# Side-chain substitutions in a minibinder against a PqqD family protein

A tyrosine projects from a helix of the target, a PqqD family protein from Thermoprotei, and in the starting complex three side chains of an 87-residue minibinder gathered around it. All structures and outcomes here were computed, and experiments might show otherwise.

Target sequence: MSGKVATTYERVKELKPSKAGSELGFDGQNYLVALSENDVYALAAGAYYVWSLCNGEKTVEQIVKEITTELSSVSESKEKIEEEELREPVALILEQLARVGLISYK

Starting binder: QQQQQRSARKRVIKKIRKIKKNRKKESKKNRKQQKLNILQFLRSWIMKARKKKGKHFSKIFLFFFFSVIPVSDAEEIIKKILKILSQ

Co-folded model of the target and the binder:
């Protein structure tokens, strides 16, 4: 038998997500992004951060590496965040963003 | 009735975009600080999640930090926009 179901990350890692929508601001809890007058979404901080990196020029693999590097650089702590820890979470949020139209893959 | 509510929403969203554009011109420093705050917040939560459940991220952590929730109530959208404008 084979591992016939690829992870979400494995399915999208070479795609280049491109963000859509306009930032409305932080409401004290979530970041609001509007696709149109009737399509407004509240993004948690992690989802907003991932969305903000989607410029259509980086693969999902490159985005995960960038997040890992930036998270490591904001603390002098010895505890490192490993790239493997972020692959599937980032891929899953990208799929949610794509489902509602906040990103599209190229 | 629905049409008027959509038109009012449209006008408020356009106003917010204009205000946001002006703030962007006035404060590139604030955008960099916002990004650093998000990164520090996200890192703090990842470390807490490891502490509670060993070395792996939990599904509860992913839900809280990566959620994307539609704001479907027009009154709630207006309230959130007004709150943003008041800061």
């Amino acid at each position: 038998m084979s591992g016939k179901v690829a992870t979400t990350y494995e399915r999208v890692k070479e795609l280049k997500p491109s963000k859509a929508g306009s930032e409305l601001g932080f409401d004290g809890q979530n970041y609001l992004v509007a696709l149109s007058e009737n399509d407004v979404y509240a993004l948690a901080a992690g989802a907003y951060y991932v969305w903000s990196l989607c410029n259509g020029e980086k693969t999902v693999e490159q985005i995960v590496k960038e997040i890992t590097t930036e998270l490591s650089s904001v603390s002098e702590s010895k505890e490192k965040i490993e790239e493997e820890e972020l692959r599937e979470p980032v891929a899953l949020i990208l799929e949610q963003l794509a489902r509602v139209g906040l990103i599209s893959y190229k | 009735q629905q049409q008027q509510q959509r038109s009012a929403r449209k006008r408020v969203i356009k106003k917010i975009r204009k205000i946001k554009k002006n703030r962007k011109k006035e404060s590139k420093k604030n955008r960099k600080q916002q990004k650093l705050n998000i990164l520090q917040f996200l890192r703090s939560w990842i470390m807490k999640a490891r502490k509670k459940k060993g070395k792996h991220f939990s599904k509860i952590f992913l839900f809280f930090f990566f959620s994307v929730i539609p704001v479907s109530d027009a009154e709630e959208i207006i309230k959130k926009i007004l709150k943003i404008l008041s800061q």

That tyrosine, Tyr49, met Lys35, Ile38 and Leu39 of the binder's second helix. Binder helices 1 and 4 lay against the target's strands and loops, helix 3 reached target Pro89 and Ile93, and a short binder strand paired with the target backbone around Ala42. Each mutant was compared with the baseline, the best design up to that point.

Mutant 1. Changing Ile38 to Asn, Leu42 to Phe, Phe57 to Leu and Pro70 to Lys left predicted binding about as tight as before. In helix 2, Asn38 traded packing on three target tyrosines for a hydrogen bond to one, Tyr31, while the larger Phe42 reached target Tyr49 and Leu86. Lys70 formed a salt bridge with target Asp39. Gains may have offset losses, and the baseline stood.

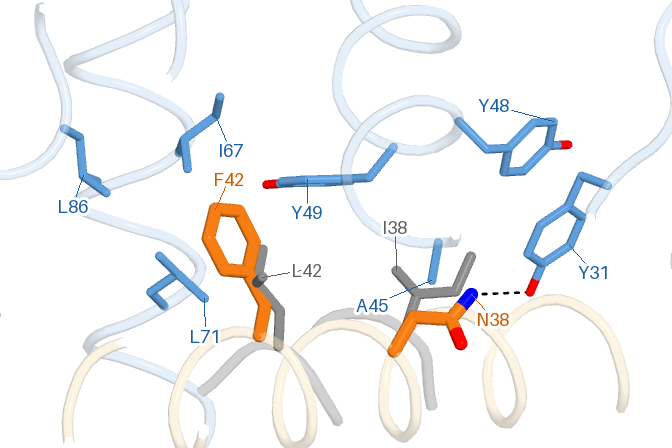
Ile38 to Asn and Leu42 to Phe near target Tyr31, Tyr49 and Leu71, with old side chains gray, new ones orange and target residues blue. Throughout, dashed lines are the polar contacts of just the one model drawn; the text follows the consensus of the predictions, so the two can differ.

Mutant 2. Taken together, Leu36 to Met, Lys55 to Glu, Ile69 to Val and Pro70 to Gly gave a mutant expected to bind about as tightly as the baseline. In the binder's strand, Val69 kept the backbone hydrogen bond to target Ala42, which needs no particular side chain. Gly70 gave up most packing on target Tyr41, Met36 settled against target Val74, and Glu55 made no lasting contact. None was kept.

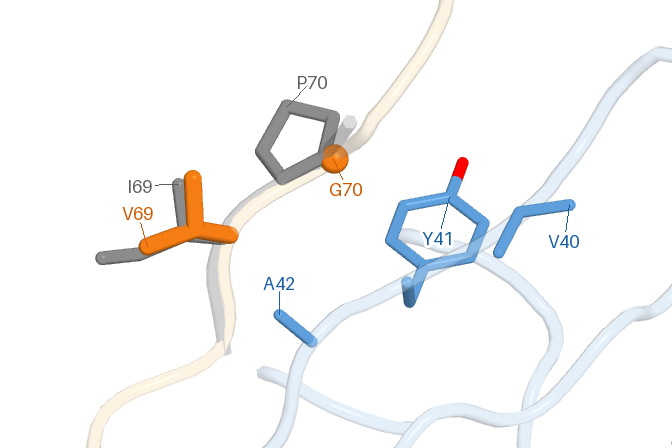
Ile69 to Val and Pro70 to Gly beside target Val40, Tyr41 and Ala42.

Mutant 3. Following Lys15 to His, Phe63 to Tyr, Phe66 to Leu and Ser67 to Gly, the target was predicted to be bound better. Phe66 of helix 3 had touched target Gly46, Pro89 and Ile93; Leu66 lay against Leu92 and Ile93, perhaps fitting that aliphatic surface better. Gly67 preserved the backbone bond to target Ala44, which Tyr63 only grazed, and His15 had no stable partner. No substitution could be credited alone, and all four entered the baseline.

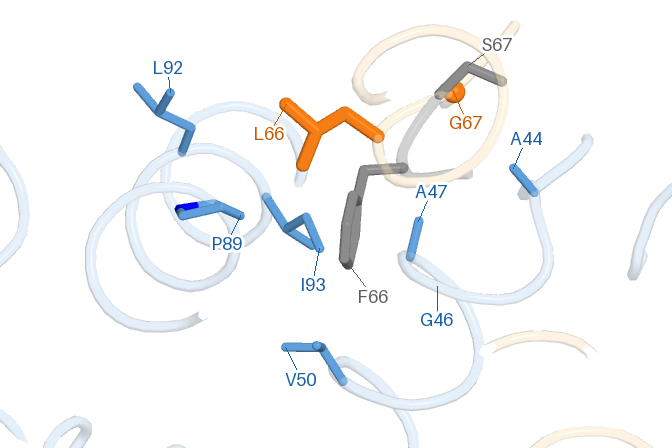
Phe66 to Leu and Ser67 to Gly near target Ala44, Leu92 and Ile93.

Mutant 4. With Ile16 to Val, Phe41 to Val, Phe61 to Val and Phe64 to His, modelled binding was severely impaired. Binder Ile16 had rested on target Leu24 and Glu37, Phe41 on Ala45, and Phe61 on Pro89. The mutant could not be placed reliably and was discarded. Removing so much hydrophobic bulk may have harmed both the interface and the binder's fold.

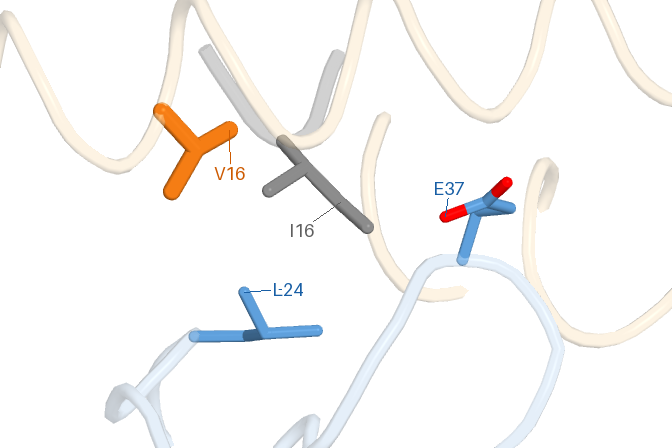
Ile16 to Val with target Leu24 and Glu37.

Mutant 5. The computed affinity of the Ile77 to Val mutant was essentially maintained. Both side chains reached from helix 4 to target Val40, suggesting that the extra methyl group was dispensable. The baseline retained isoleucine.

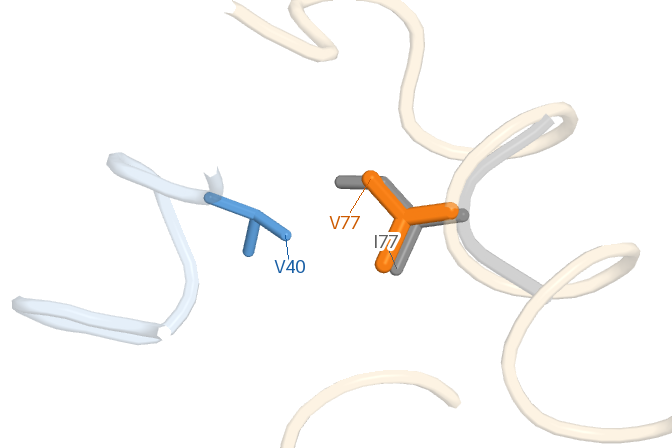
Ile77 to Val beside target Val40.

Mutant 6. In terms of predicted binding, Ile38 to Ala with Ile84 to Ala was a large step backward, and neither was adopted. Ile38 had nestled among target Tyr31, Tyr48 and Tyr49, while Ile84 in helix 4 had covered target Leu24 through Asp27, plus Leu32. No dependable complex emerged. Alanine was probably too small for one or both sites; the earlier tolerance of Asn38, albeit with other changes, cast some suspicion on position 84.

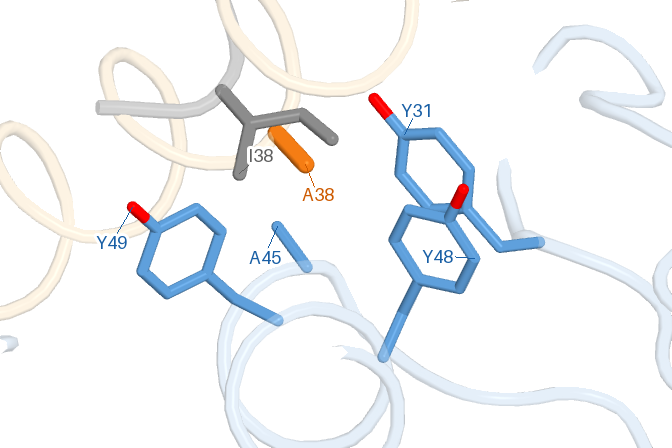
Ile38 to Ala with target Tyr31, Ala45, Tyr48 and Tyr49.

Mutant 7. Put simply, Ile19 to Val, Gly67 to Leu, Ile69 to Val and Lys80 to Gln made the modelled binder stick far less tightly. The backbone bonds at binder positions 67 and 69 survived, but neutral Gln80 lost the lysine's salt bridge to target Asp27 and its packing on Leu32. Helix 1 also appeared to shift, as Val19 spread toward target Asp27 and Ile16 left target Leu24. The missing charge may have allowed this movement. The baseline stood.

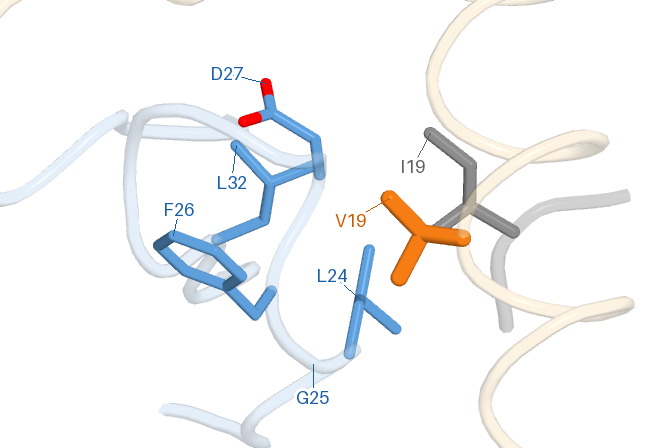
Ile19 to Val near target Leu24, Asp27 and Leu32, with the old binder laid onto the new pose.

Mutant 8. Taken alone, Ile19 to Val was predicted to tighten binding. Valine still touched target Leu24, while binder Lys20 joined it there and Arg17 gained a salt bridge to target Glu37. The smaller side chain may have let helix 1 seat better. The previous loss therefore probably arose from the other substitutions or their combination. Val19 entered the baseline.

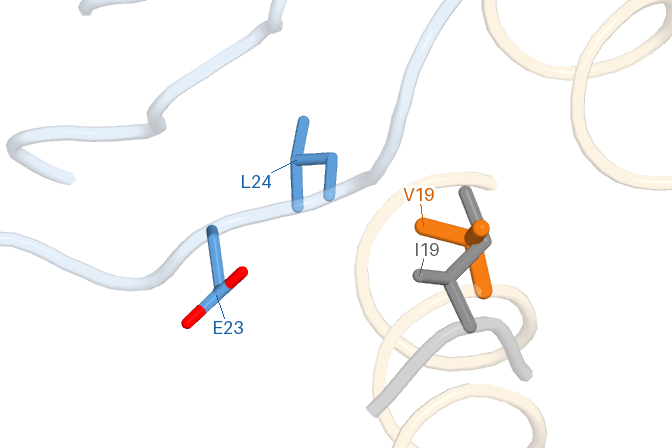
Ile19 to Val beside target Glu23 and Leu24.

Mutant 9. After Arg17 to Leu, Arg50 to Asn, Phe61 to Arg and Phe64 to Met, the target was expected to be bound far worse. The two original arginines had paired with target Glu37 and Glu85, and the phenylalanines had covered target Pro89, Leu92 and Ile93. Removing salt bridges while putting a charge beside a nonpolar patch was plausibly costly, though no reliable structure showed this. The mutant was dropped.

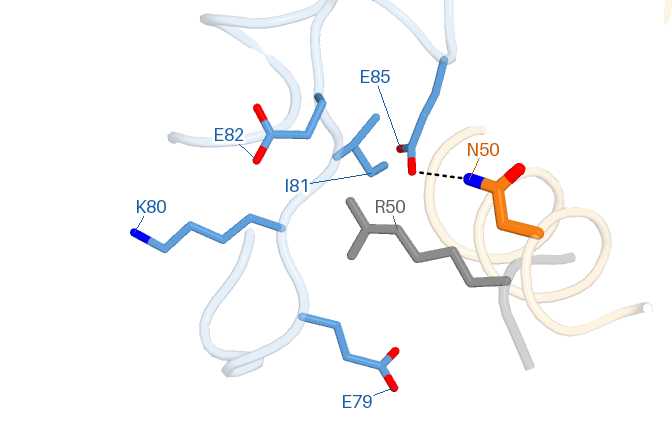
Arg50 to Asn with target Glu79, Lys80 and Glu85.

Mutant 10. With Leu42 to Met and Ala49 to Arg, both in helix 2, computed binding was improved. Met42 touched target Ala45, Gly46 and Tyr49 just as leucine had, and binder position 49 still made no lasting contact, so the local contacts did not explain the gain. Elsewhere, Lys35 returned to target Tyr49, and Leu66 added contacts with target Pro89 and Gln96. Both substitutions were carried forward.

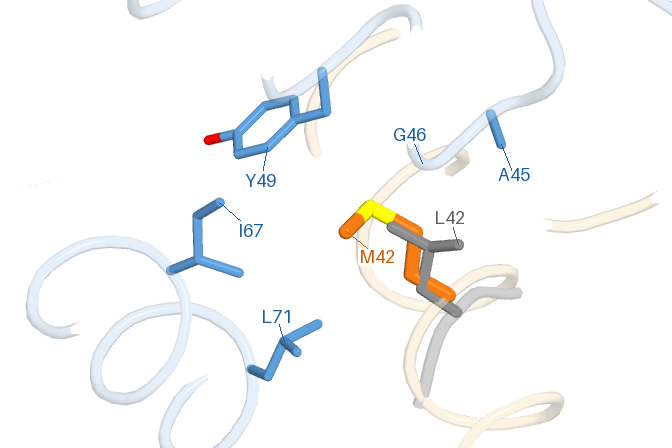
Leu42 to Met near target Ala45, Gly46 and Tyr49.

Mutant 11. With Val12 to Ala and Ile16 to Leu, predicted affinity decreased sharply. Val12 had merely brushed the target. Leu16 kept target Leu24 but lost Glu37, while binder Val19 left Leu24 and Arg23 lost its salt bridge to target Glu23. Isoleucine's branching near the backbone may have helped position helix 1, although Ala12 could have contributed to the loss. Neither was kept.

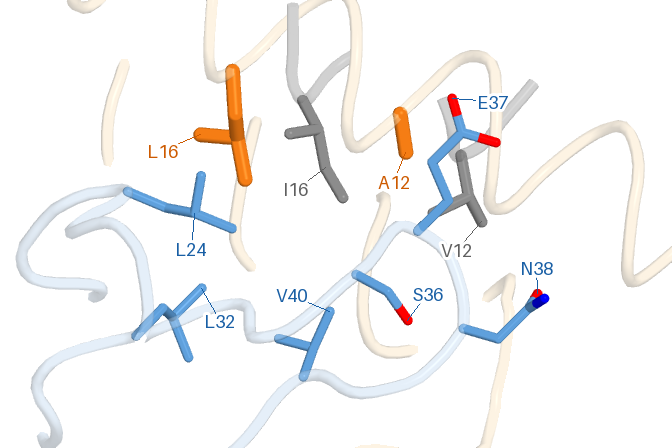
Ile16 to Leu and Val12 to Ala near target Leu24, Glu37 and Asn38.

Mutant 12. For modelled binding, Gly67 to Met was neither a clear gain nor a loss. This loop residue bonded to target Ala44 through its backbone in either form, and evidently had room for a long, flexible side chain. Glycine remained in the baseline.

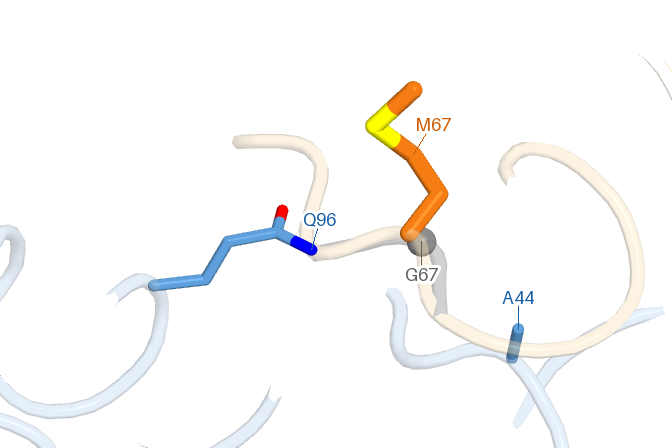
Gly67 to Met with target Ala44 and Gln96.

Mutant 13. Together, Ile16 to Leu, Arg17 to Lys, Phe64 to His and Gly67 to Lys greatly loosened the binder's predicted hold. Leu16 again lost target Glu37, Lys17 did not reproduce arginine's salt bridge to it, and binder Val19 and Arg23 again disengaged. Position 64 remained marginal, and Lys67 kept its backbone bond. The resemblance to mutant 11 pointed toward helix 1, and the baseline stood.

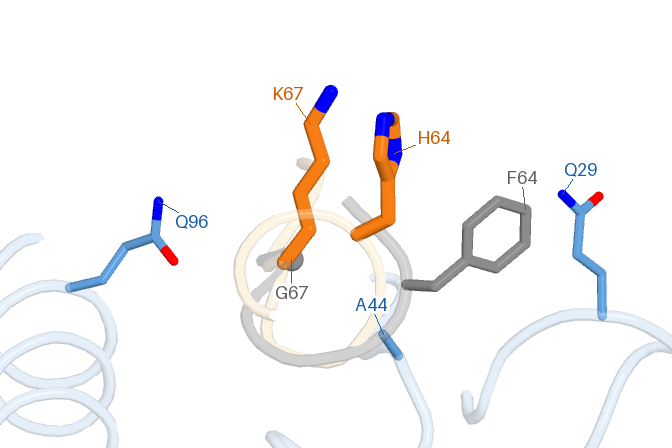
Gly67 to Lys and Phe64 to His near target Gln29, Ala44 and Gln96.

Mutant 14. By itself, Ala74 to Leu gave a mutant expected to bind much less tightly. Alanine, in helix 4, had made no stable contact, whereas leucine reached target Ala42. However, binder Ile13, Lys20 and Arg23 lost packing as Val12 and Val19 found new partners. The added bulk apparently displaced helix 1, costing more than the new contact supplied. Alanine was retained.

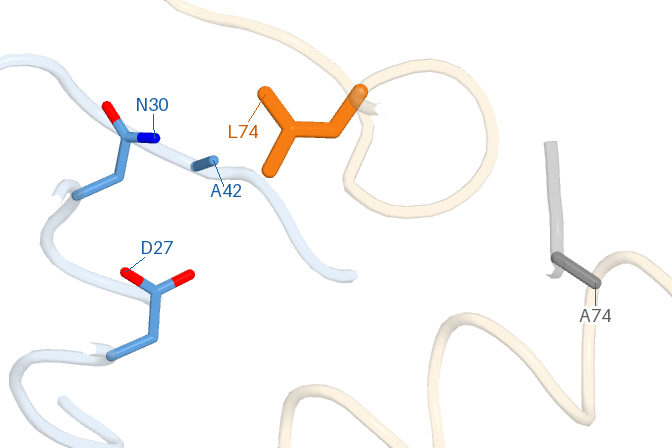
Ala74 to Leu near target Asp27, Asn30 and Ala42, with the old binder laid onto the new pose.

Mutant 15. Following Arg9 to Gln, Met42 to Leu, Arg49 to His and Lys80 to Gln, the target was predicted to be bound far worse. Gln9 gained a hydrogen bond to target Asn38, Leu42 kept methionine's partners, and His49 had none. Gln80 still touched target Leu32 but lost the salt bridge to Asp27, as in mutant 7. That was a likely cause, although replacing both residues from mutant 10 may also have mattered. The baseline stood.

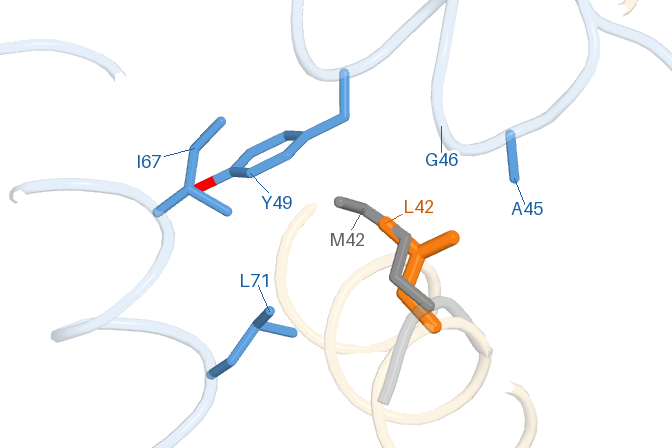
Met42 to Leu near target Ala45, Gly46 and Tyr49.

Mutant 16. With Ile16 to Val, Arg50 to Glu, Leu66 to Tyr and Lys80 to Glu, computed binding was greatly impaired. Binder Arg50 had paired with target Glu79 and Glu85, and binder Lys80 with target Asp27, so both charge reversals probably brought repulsion. Tyr66 also put a polar hydroxyl where leucine had met target Pro89, Leu92 and Ile93. No trustworthy complex was available to check either idea, and the mutant was set aside.

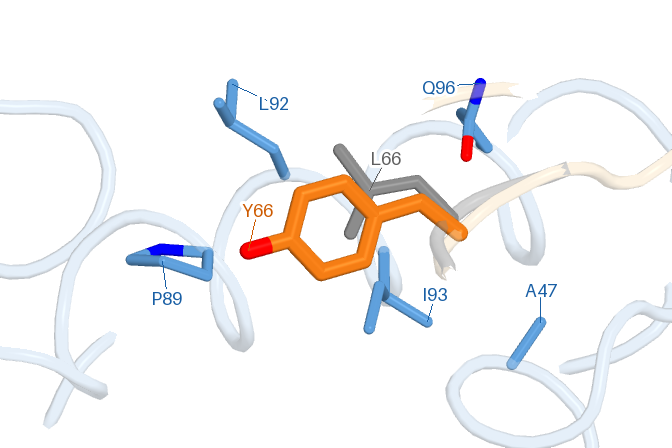
Leu66 to Tyr with target Pro89, Leu92, Ile93 and Gln96.

The best design was mutant 10, predicted to bind far better than the start. It carried Lys15 to His, Ile19 to Val, Leu42 to Met, Ala49 to Arg, Phe63 to Tyr, Phe66 to Leu and Ser67 to Gly.

Final binder: QQQQQRSARKRVIKHIRKVKKNRKKESKKNRKQQKLNILQFMRSWIMKRRKKKGKHFSKIFLYFFLGVIPVSDAEEIIKKILKILSQ

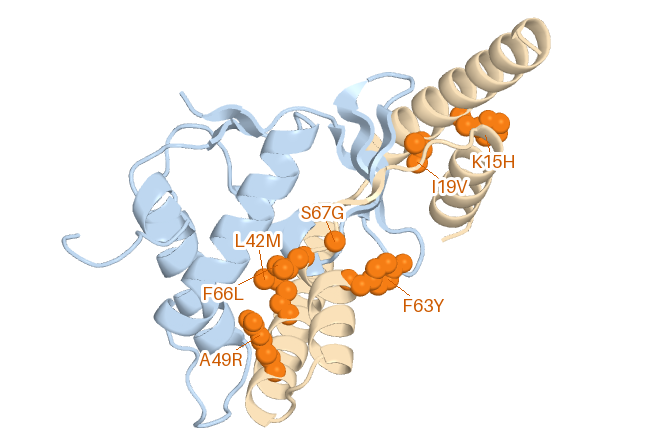
The final complex, with the target pale blue, the binder pale orange and side chains that differ from the start as orange spheres.

The predictions favored well-fitted hydrophobic side chains on the binder: Ile16, Val19 and Ile84 around target Leu24, Ile38 and Met42 against target Tyr49, and Leu66 on target Leu92 and Ile93. They also favored positive partners for the target's acids, with binder Arg17 facing Glu37, Arg23 facing Glu23, Arg50 facing Glu79 and Glu85, and Lys80 facing Asp27. Of these residues, only Val19 had its benefit isolated. Binder positions 67, 69 and 71 supplied backbone pairing, and the first two tolerated some side-chain variation. The models argued against neutralizing or reversing the interface charges, reshaping Ile16, stripping several large hydrophobic side chains at once, or placing a bulky residue at position 74.